The target was a plant O-methyltransferase dimerisation domain-containing protein from rosids.

Target sequence: MGSDQLEVIVDLKRPKQEESFCYAVQLLSTNILIKSLQATIELGIFDIIAKAGEGAKLSALEIVAQLPTNNLDAVVMVDRILRMLAGHSVLTCSVVADNQRVYSHNNVSKCFVTHEDGVSLGSLISLLDDKVYSDSWGRKCGWRHV

Starting antibody Fv, numbered sequentially along each chain: VH: QVQLVQSGAEVKKPGESVKVSCKASGYIFIYSNTHWVRQAPGQGLEWMGWIYPKYGKTQYNEKFKGRVTITADKSTSTAYMELSSLRSEDTAVYYCARINILSAYWGQGTTVTVSS VL: DIQMTQSPSSLSASVGDRVTITCKASQNIDYALAWYQQKPGKAPKLLISSATLLQSGVPSRFSGSGSGTDFTLTISSLQPEDFATYFCQQLYDYPYTFGQGTKVEIK

Computed backbone of the complex, before any changes:
């Protein structure tokens, strides 16, 4: 298990002194993005969107209607997670009637869909997110499982 | 399109066990809870438990503790409910369902008759 | 366990009547309430989720209201096909208990 993807993210050009604070904040934001992506994969949201058909666009409400949740706040939380992923071009967000957000696959998010052999890029992320690494970040974030 | 198809009616004697199957289609079985609910003749509905098939995690109604076992076969998208040490009071229609705060889809029900 | 108490246990009404069924929880369940219709020999059918959210394909004469402990299912203009038993279910905490049911008979 390596941290090669984290090292690539951290290995950005080095800023001046004032820019060091912005770079440190950027590093913290990367962890939130990764945890958001992991939650989306573990809930099966990418597979749910794929099952709905090529080009399907689903709202957070339509997605959560299939998830194991008894809390309507999950709709808001899933919407926030998917909106953040869309803001980083991990999937596509579009707005339909009544300013409703809907989410659809792009070329990046399709990589996280489970193939017929049960293998996906999500399996690799789980291997990279081992116990030691996860425990350190989990204590700081505290938002596992929507 | 969402469909839950259950196994056929069973006639059992007190002390026996019954295992009811529930085959899911039209959605991704492993990412949703499958619930079991029963209804005795002329009575209301009684929640028995659920399984989340991805991890095999279960939750049971304490009323049935020790007698109910809920399992799933991910390869066939099929959930199972086994009730042991049957009594005449266990005579009911047993339903599987995909239930959450926003939606519910039910199987057709399986009649289990326990006769003394 | 959270007790769900429905009122009335049964009622008779004419086609076109406004019908109101109540469900009271023994503790605050926020909005975590579903309404079901069940006809003889059939599985329950979800009408309303999250106390107020009408399900796709359910006629608009059905509506749900309330939060916390007091919930209401309303049929604004009763139709002959609405002869059934109606159940509420809470999804707030285990076990996910149901109300005892309300049988609606059409005169």

All structures and binding changes described here were computed, and none was measured at the bench.

## Round 1: heavy I28L and light L91T

Pairing heavy I28L with light L91T scored far below the starting design, our first incumbent. Heavy I28, in CDR-H1, had rested against D47, I48 and K51 on a target helix, while light L91 only grazed target N70. The variant could not be placed reliably on the target, so there were no new contacts to inspect, and this round alone could not separate the two mutations.

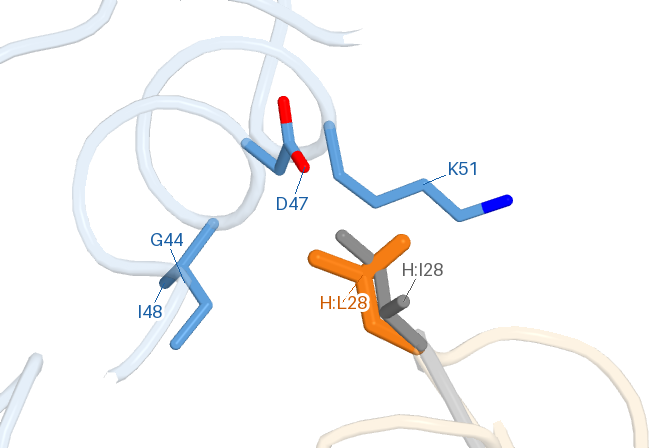
Heavy I28L laid onto the earlier pose near target D47, I48 and K51, with the old side chain gray, the new one orange and target residues blue. In every panel, a dashed line is a polar contact in that particular model; the text goes by what most predictions agree on, which may be fewer bonds.

## Round 2: heavy L102M

With heavy L102M, computed binding fell steeply. The CDR-H3 leucine had nestled against a hydrophobic patch formed by target V64, A65 and L72, and with methionine the binding position became uncertain. Methionine is also hydrophobic, but its unbranched, flexible side chain may have supplied too little defined shape for this surface.

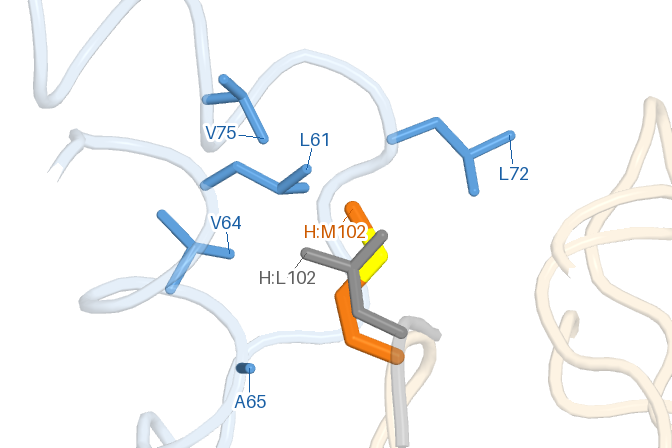
Heavy L102M with target L61, V64, A65, L72 and V75.

## Round 3: heavy Y52D

Heavy Y52D ranked far lower than the incumbent. This CDR-H2 tyrosine had leaned on target P68, and aromatic rings make good partners for proline. Aspartate offered a short, charged side chain in place of that broad face, which plausibly explains why no dependable complex emerged.

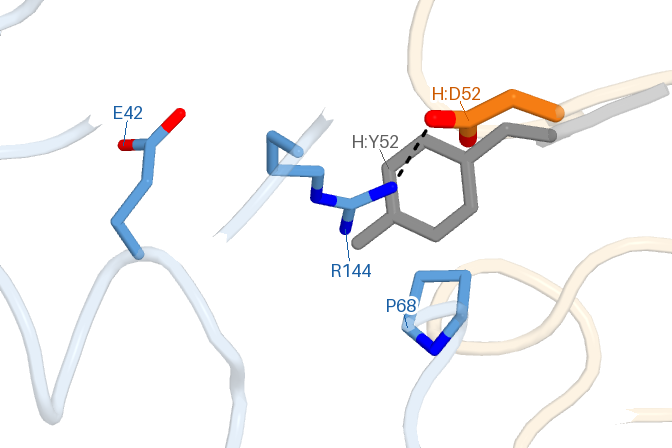
Heavy Y52D with target E42, P68 and R144.

## Round 4: heavy R98S

Heavy R98S made a much poorer predicted binder. The arginine, at the base of CDR-H3, had lain against target Q66, and the serine variant had no convincing docking arrangement. Serine probably lacked the reach to replace that contact, although the arginine may also have supported the loop itself.

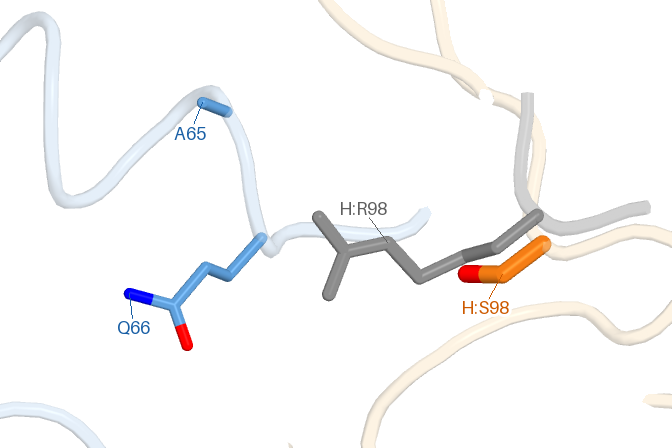
Heavy R98S with target A65 and Q66.

## Round 5: heavy I28L

On its own, heavy I28L scored far below the incumbent. The fit against target D47, I48 and K51 again gave way to an uncertain placement, so this mutation was enough to account for round 1. Leucine and isoleucine are the same size, but isoleucine branches closer to the backbone. That shape seemed to matter, either for meeting the target helix or for setting the loop's conformation.

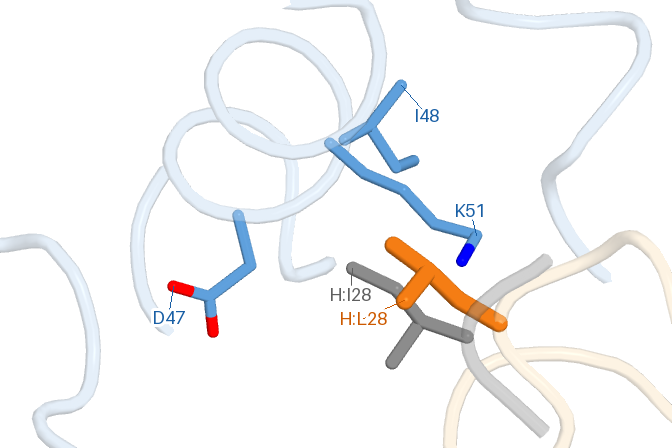
Heavy I28L with target D47, I48 and K51.

## Round 6: light A32G

Light A32G ranked higher and became the incumbent. Neither alanine nor glycine at this CDR-L1 position made steady contact with the target, but heavy I101 now settled against target T69. Removing a methyl group may have let the neighboring loops adjust, an indirect effect that the contacts could not establish.

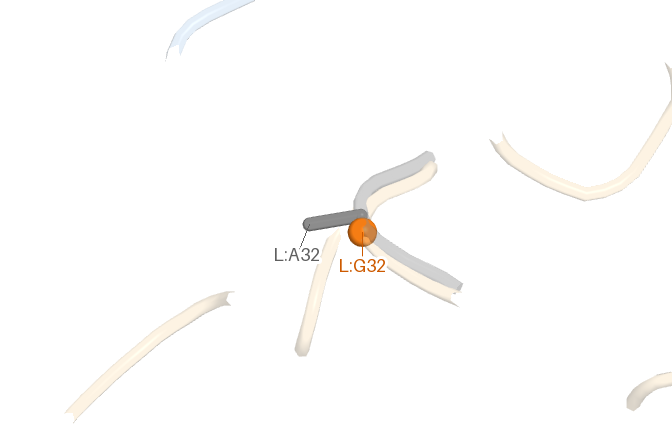
Light A32G, with no target residue near enough to draw.

## Round 7: heavy N100M, light Y31I and light S50W

Computed binding dropped sharply with heavy N100M, light Y31I and light S50W together. Heavy N100 had hydrogen-bonded to the backbone of target V64, A65 and L67, where a helix runs out into a loop. Light S50 had sat against target L72, which light Y31 only brushed.

The variant had no trustworthy pose. Methionine could not reproduce the asparagine's hydrogen bonds, and tryptophan may have crowded target L72, but no single mutation could be blamed.

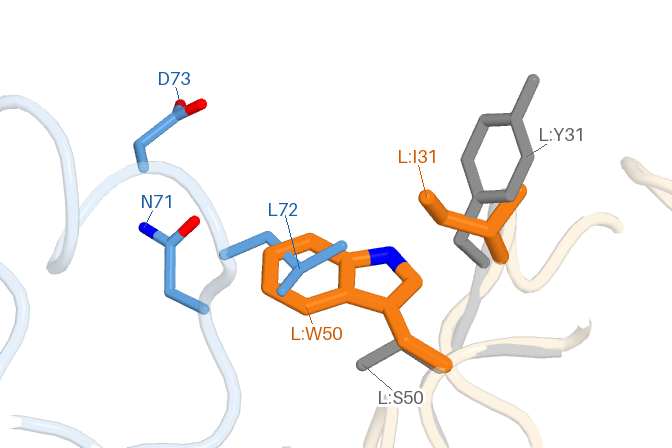
Light S50W and Y31I laid onto the earlier pose near target N71, L72 and D73.

## Round 8: heavy K54R, Y55R and N100Y

The combination of heavy K54R, Y55R and N100Y ranked far lower. In the incumbent, heavy K54 had formed a salt bridge with target E42 and a hydrogen bond to its backbone, and heavy Y55 had hydrogen-bonded to the same glutamate.

Arginines could in principle suit that acidic residue, yet the complex was too uncertain to interpret. As in round 7, heavy N100 had been replaced, this time by a bulky ring unlikely to fit against the target backbone. That made it a shared suspect, though it was never changed alone.

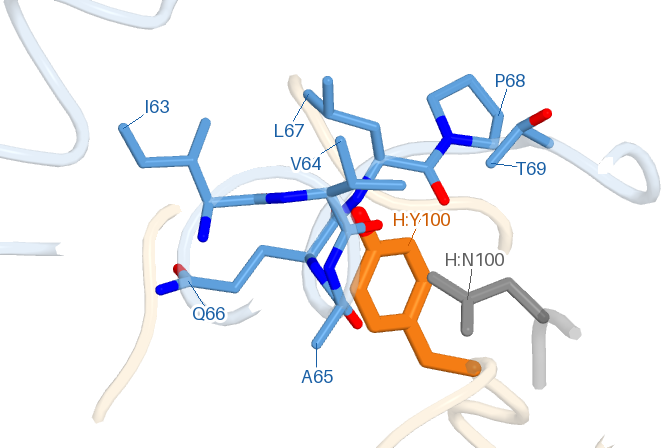
Heavy N100Y laid onto the earlier pose near target V64, A65, Q66 and L67.

## Round 9: heavy Y55K and L102F

Heavy Y55K with heavy L102F scored above the incumbent, and both were carried forward. The lysine turned a hydrogen bond with target E42 into a salt bridge. The phenylalanine kept target V64 and A65 and extended to L61 and V75, while giving up L72. Unlike the methionine of round 2, it offered a broad, rigid surface, which may have suited the hydrophobic patch.

Nearby, heavy I101 traded its contacts with target T69 for a backbone hydrogen bond to target N70. Heavy Y31 reached target I48 and heavy S103 pressed against target A65, while light S50 lost target L72. Both mutations made chemical sense, but their contributions could not be separated.

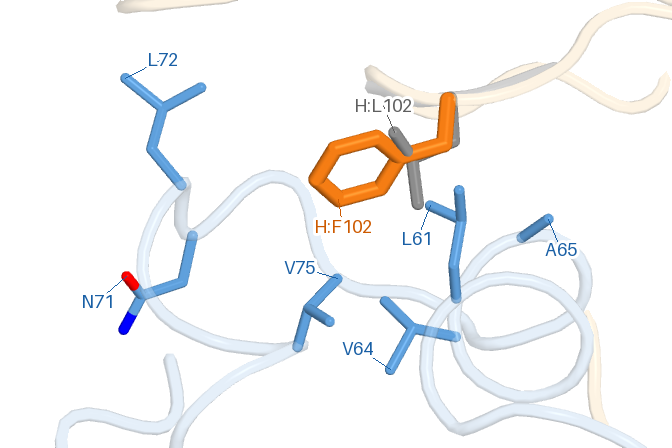
Heavy L102F with target L61, V64, A65, L72 and V75.

## Round 10: light Y31K

Light Y31K left computed binding about level, and the incumbent stayed. Lysine lay against target L72 as tyrosine had. The hydrocarbon stretch of a lysine can cover a leucine while its charged tip stays in water, so an aromatic ring appeared unnecessary here.

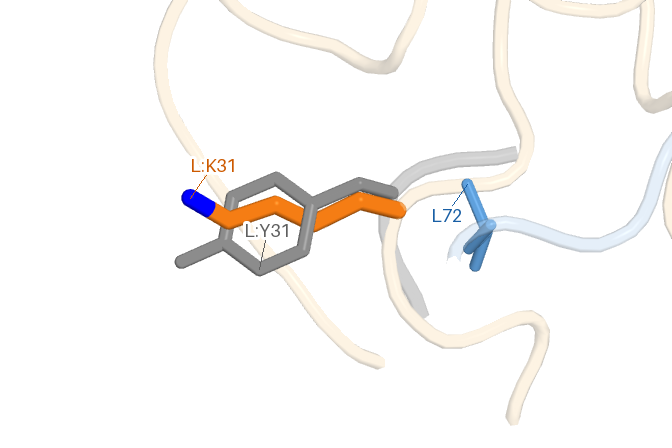
Light Y31K with target L72.

## Round 11: heavy I99M

Heavy I99M gave a better predicted binder and took over as incumbent. Neither side chain at this CDR-H3 position steadily touched the target. Next door, however, heavy N100 exchanged its hydrogen bond to the backbone of target A65 for one to the backbone of T69, and light L91 closed in on target N70. The methionine may have changed how CDR-H3 was seated within the antibody.

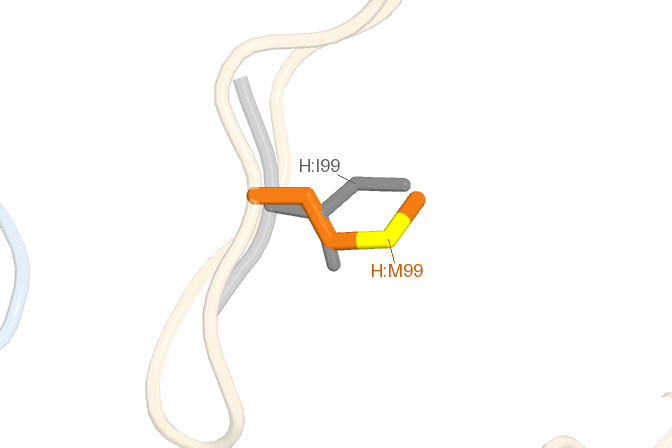
Heavy I99M, with no target residue near enough to draw.

## Round 12: heavy N33D

Heavy N33D ranked about the same as the incumbent and was not kept. The CDR-H1 aspartate preserved the contact with target P68 and added a salt bridge to target R144. Heavy W50 and Y52 also met target H145, while heavy S103 lost its close fit with target A65. The added contacts brought no net predicted benefit, perhaps because pairing charges also costs them favorable interactions with water.

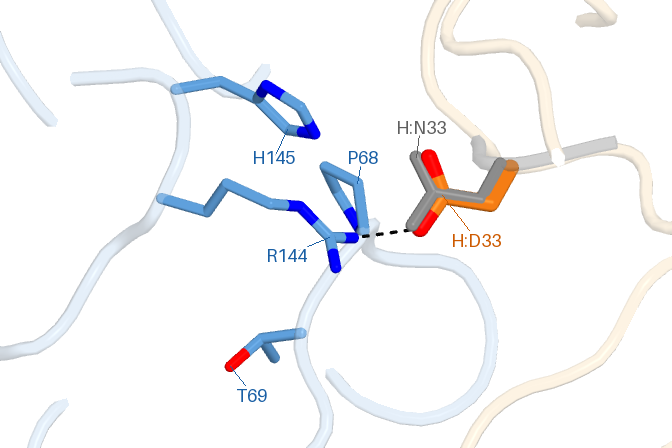
Heavy N33D with target P68, T69, R144 and H145.

## Round 13: heavy K55Q and light Y96H

Together, heavy K55Q and light Y96H scored roughly even with the incumbent, which remained in place. Glutamine lost the salt bridge to target E42 and found no steady substitute. In CDR-L3, histidine maintained the hydrogen bond that tyrosine had made to target N70. Unless the mutations offset each other, the heavy K55 salt bridge was dispensable, which hinted that heavy L102F had mattered more in round 9.

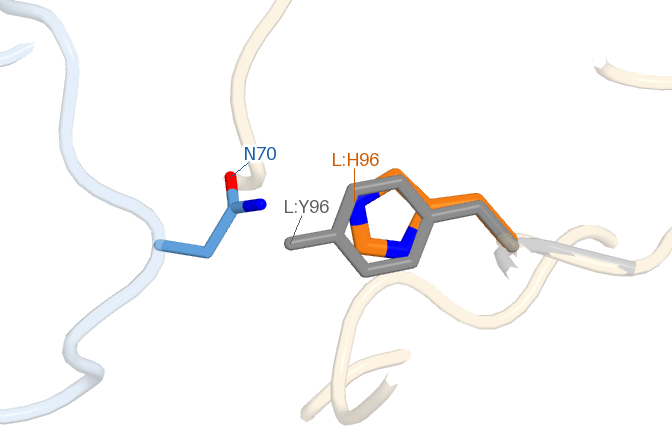
Light Y96H with target N70.

## Round 14: heavy N33D, heavy I101V and light Y96F

Computed binding hardly moved with heavy N33D, heavy I101V and light Y96F, and none was adopted in this round. The aspartate again touched target P68 and paired with R144, now also hydrogen-bonding to H145, as heavy W50 and Y52 drew against that part of the target. Valine preserved the isoleucine's contacts with target N70 and L72, including the backbone hydrogen bond to N70.

Phenylalanine, lacking tyrosine's hydroxyl, lost its hydrogen bond to target N70 and only skimmed N70 and R144. Heavy N100 also let go of the target T69 backbone. The gains and losses may have cancelled, or each may have counted for little.

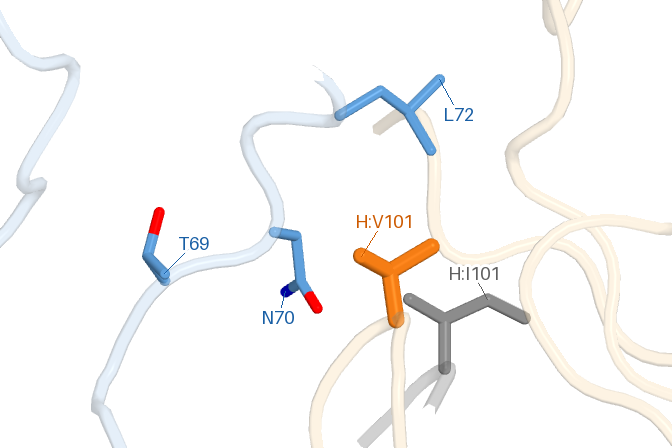
Heavy I101V with target T69, N70 and L72.

## Round 15: heavy Y27R

Heavy Y27R scored far below the incumbent. The CDR-H1 tyrosine had made only glancing contact with target K51, and the arginine instead brushed target H115 and E116. The larger changes lay elsewhere: heavy Y31 lost target I48, and heavy S32 and R98 both lost target Q66. The tyrosine had probably helped hold CDR-H1 in shape, a role that its slight target contact did not reveal.

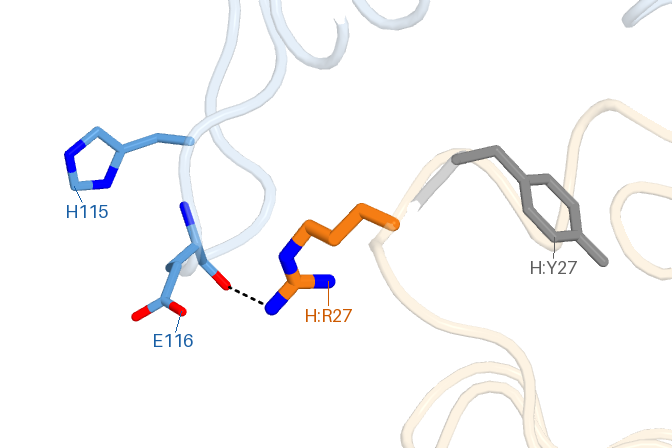
Heavy Y27R near target H115 and E116, with the old binder laid onto the new pose.

## Round 16: heavy I101V, light Y31K and light Y94Q

Computed binding went up with heavy I101V, light Y31K and light Y94Q, and all three entered the incumbent. Valine retained the contacts with target N70 and L72, lysine still covered target L72, and light position 94 had no steady target contact before or after. Heavy N100 switched a hydrogen bond from the backbone of target T69 back to that of A65.

These contacts did not explain the gain. The first two mutations had appeared in rounds with level outcomes, but light Y94Q was never tested alone, so the credit belonged to the combination.

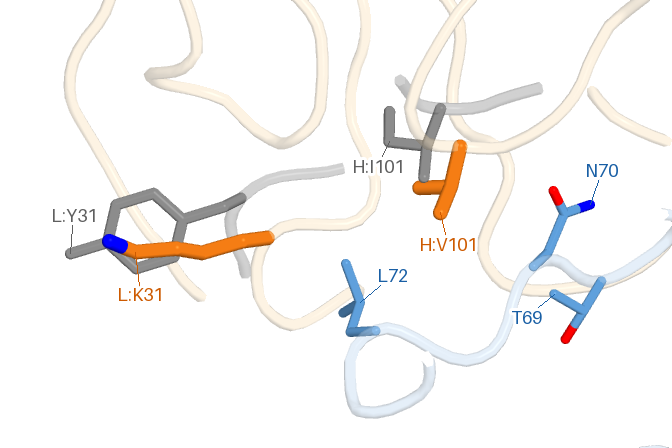
Heavy I101V and light Y31K with target T69, N70 and L72.

## The final design

The round 16 design was the best overall and ranked far higher than the start, with a confidently predicted interface. It carried heavy Y55K, I99M, I101V and L102F, along with light Y31K, A32G and Y94Q.

Final sequence: VH: QVQLVQSGAEVKKPGESVKVSCKASGYIFIYSNTHWVRQAPGQGLEWMGWIYPKKGKTQYNEKFKGRVTITADKSTSTAYMELSSLRSEDTAVYYCARMNVFSAYWGQGTTVTVSS VL: DIQMTQSPSSLSASVGDRVTITCKASQNIDKGLAWYQQKPGKAPKLLISSATLLQSGVPSRFSGSGSGTDFTLTISSLQPEDFATYFCQQLYDQPYTFGQGTKVEIK

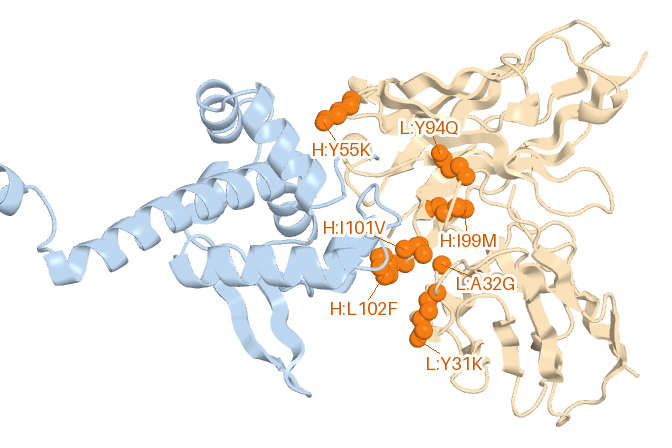
The final complex, with the target pale blue, the binder pale orange and the side chains that differ from the start as orange spheres.

## What the target wanted

The predictions favored a CDR-H3 fitted closely to the target's L61 to V75 stretch. That meant a broad hydrophobic ring at heavy 102, a small branched side chain at heavy 101 against target N70 and L72, and a long arginine at heavy 98 beside target Q66. Asparagine at heavy 100 supplied hydrogen bonds to the target backbone and looked worth preserving, though its replacements were only tested in combinations.

Around that core, the models favored isoleucine at heavy 28 and an aromatic ring at heavy 52 against target P68. Heavy Y31 at target D47 and heavy K54 at target E42 were persistent polar contacts whose individual value went untested. Heavy 33 and 55 and light 31 and 96 were more tolerant, and extra salt bridges did not reliably raise computed binding. Light G32 and heavy M99 improved the predictions without steady target contact.

The mutations to avoid, on these predictions, were heavy Y27R, I28L, Y52D, R98S and L102M. Even swapping one hydrophobic side chain for another could be costly, so the designs favored here matched the target's shape as well as its chemistry.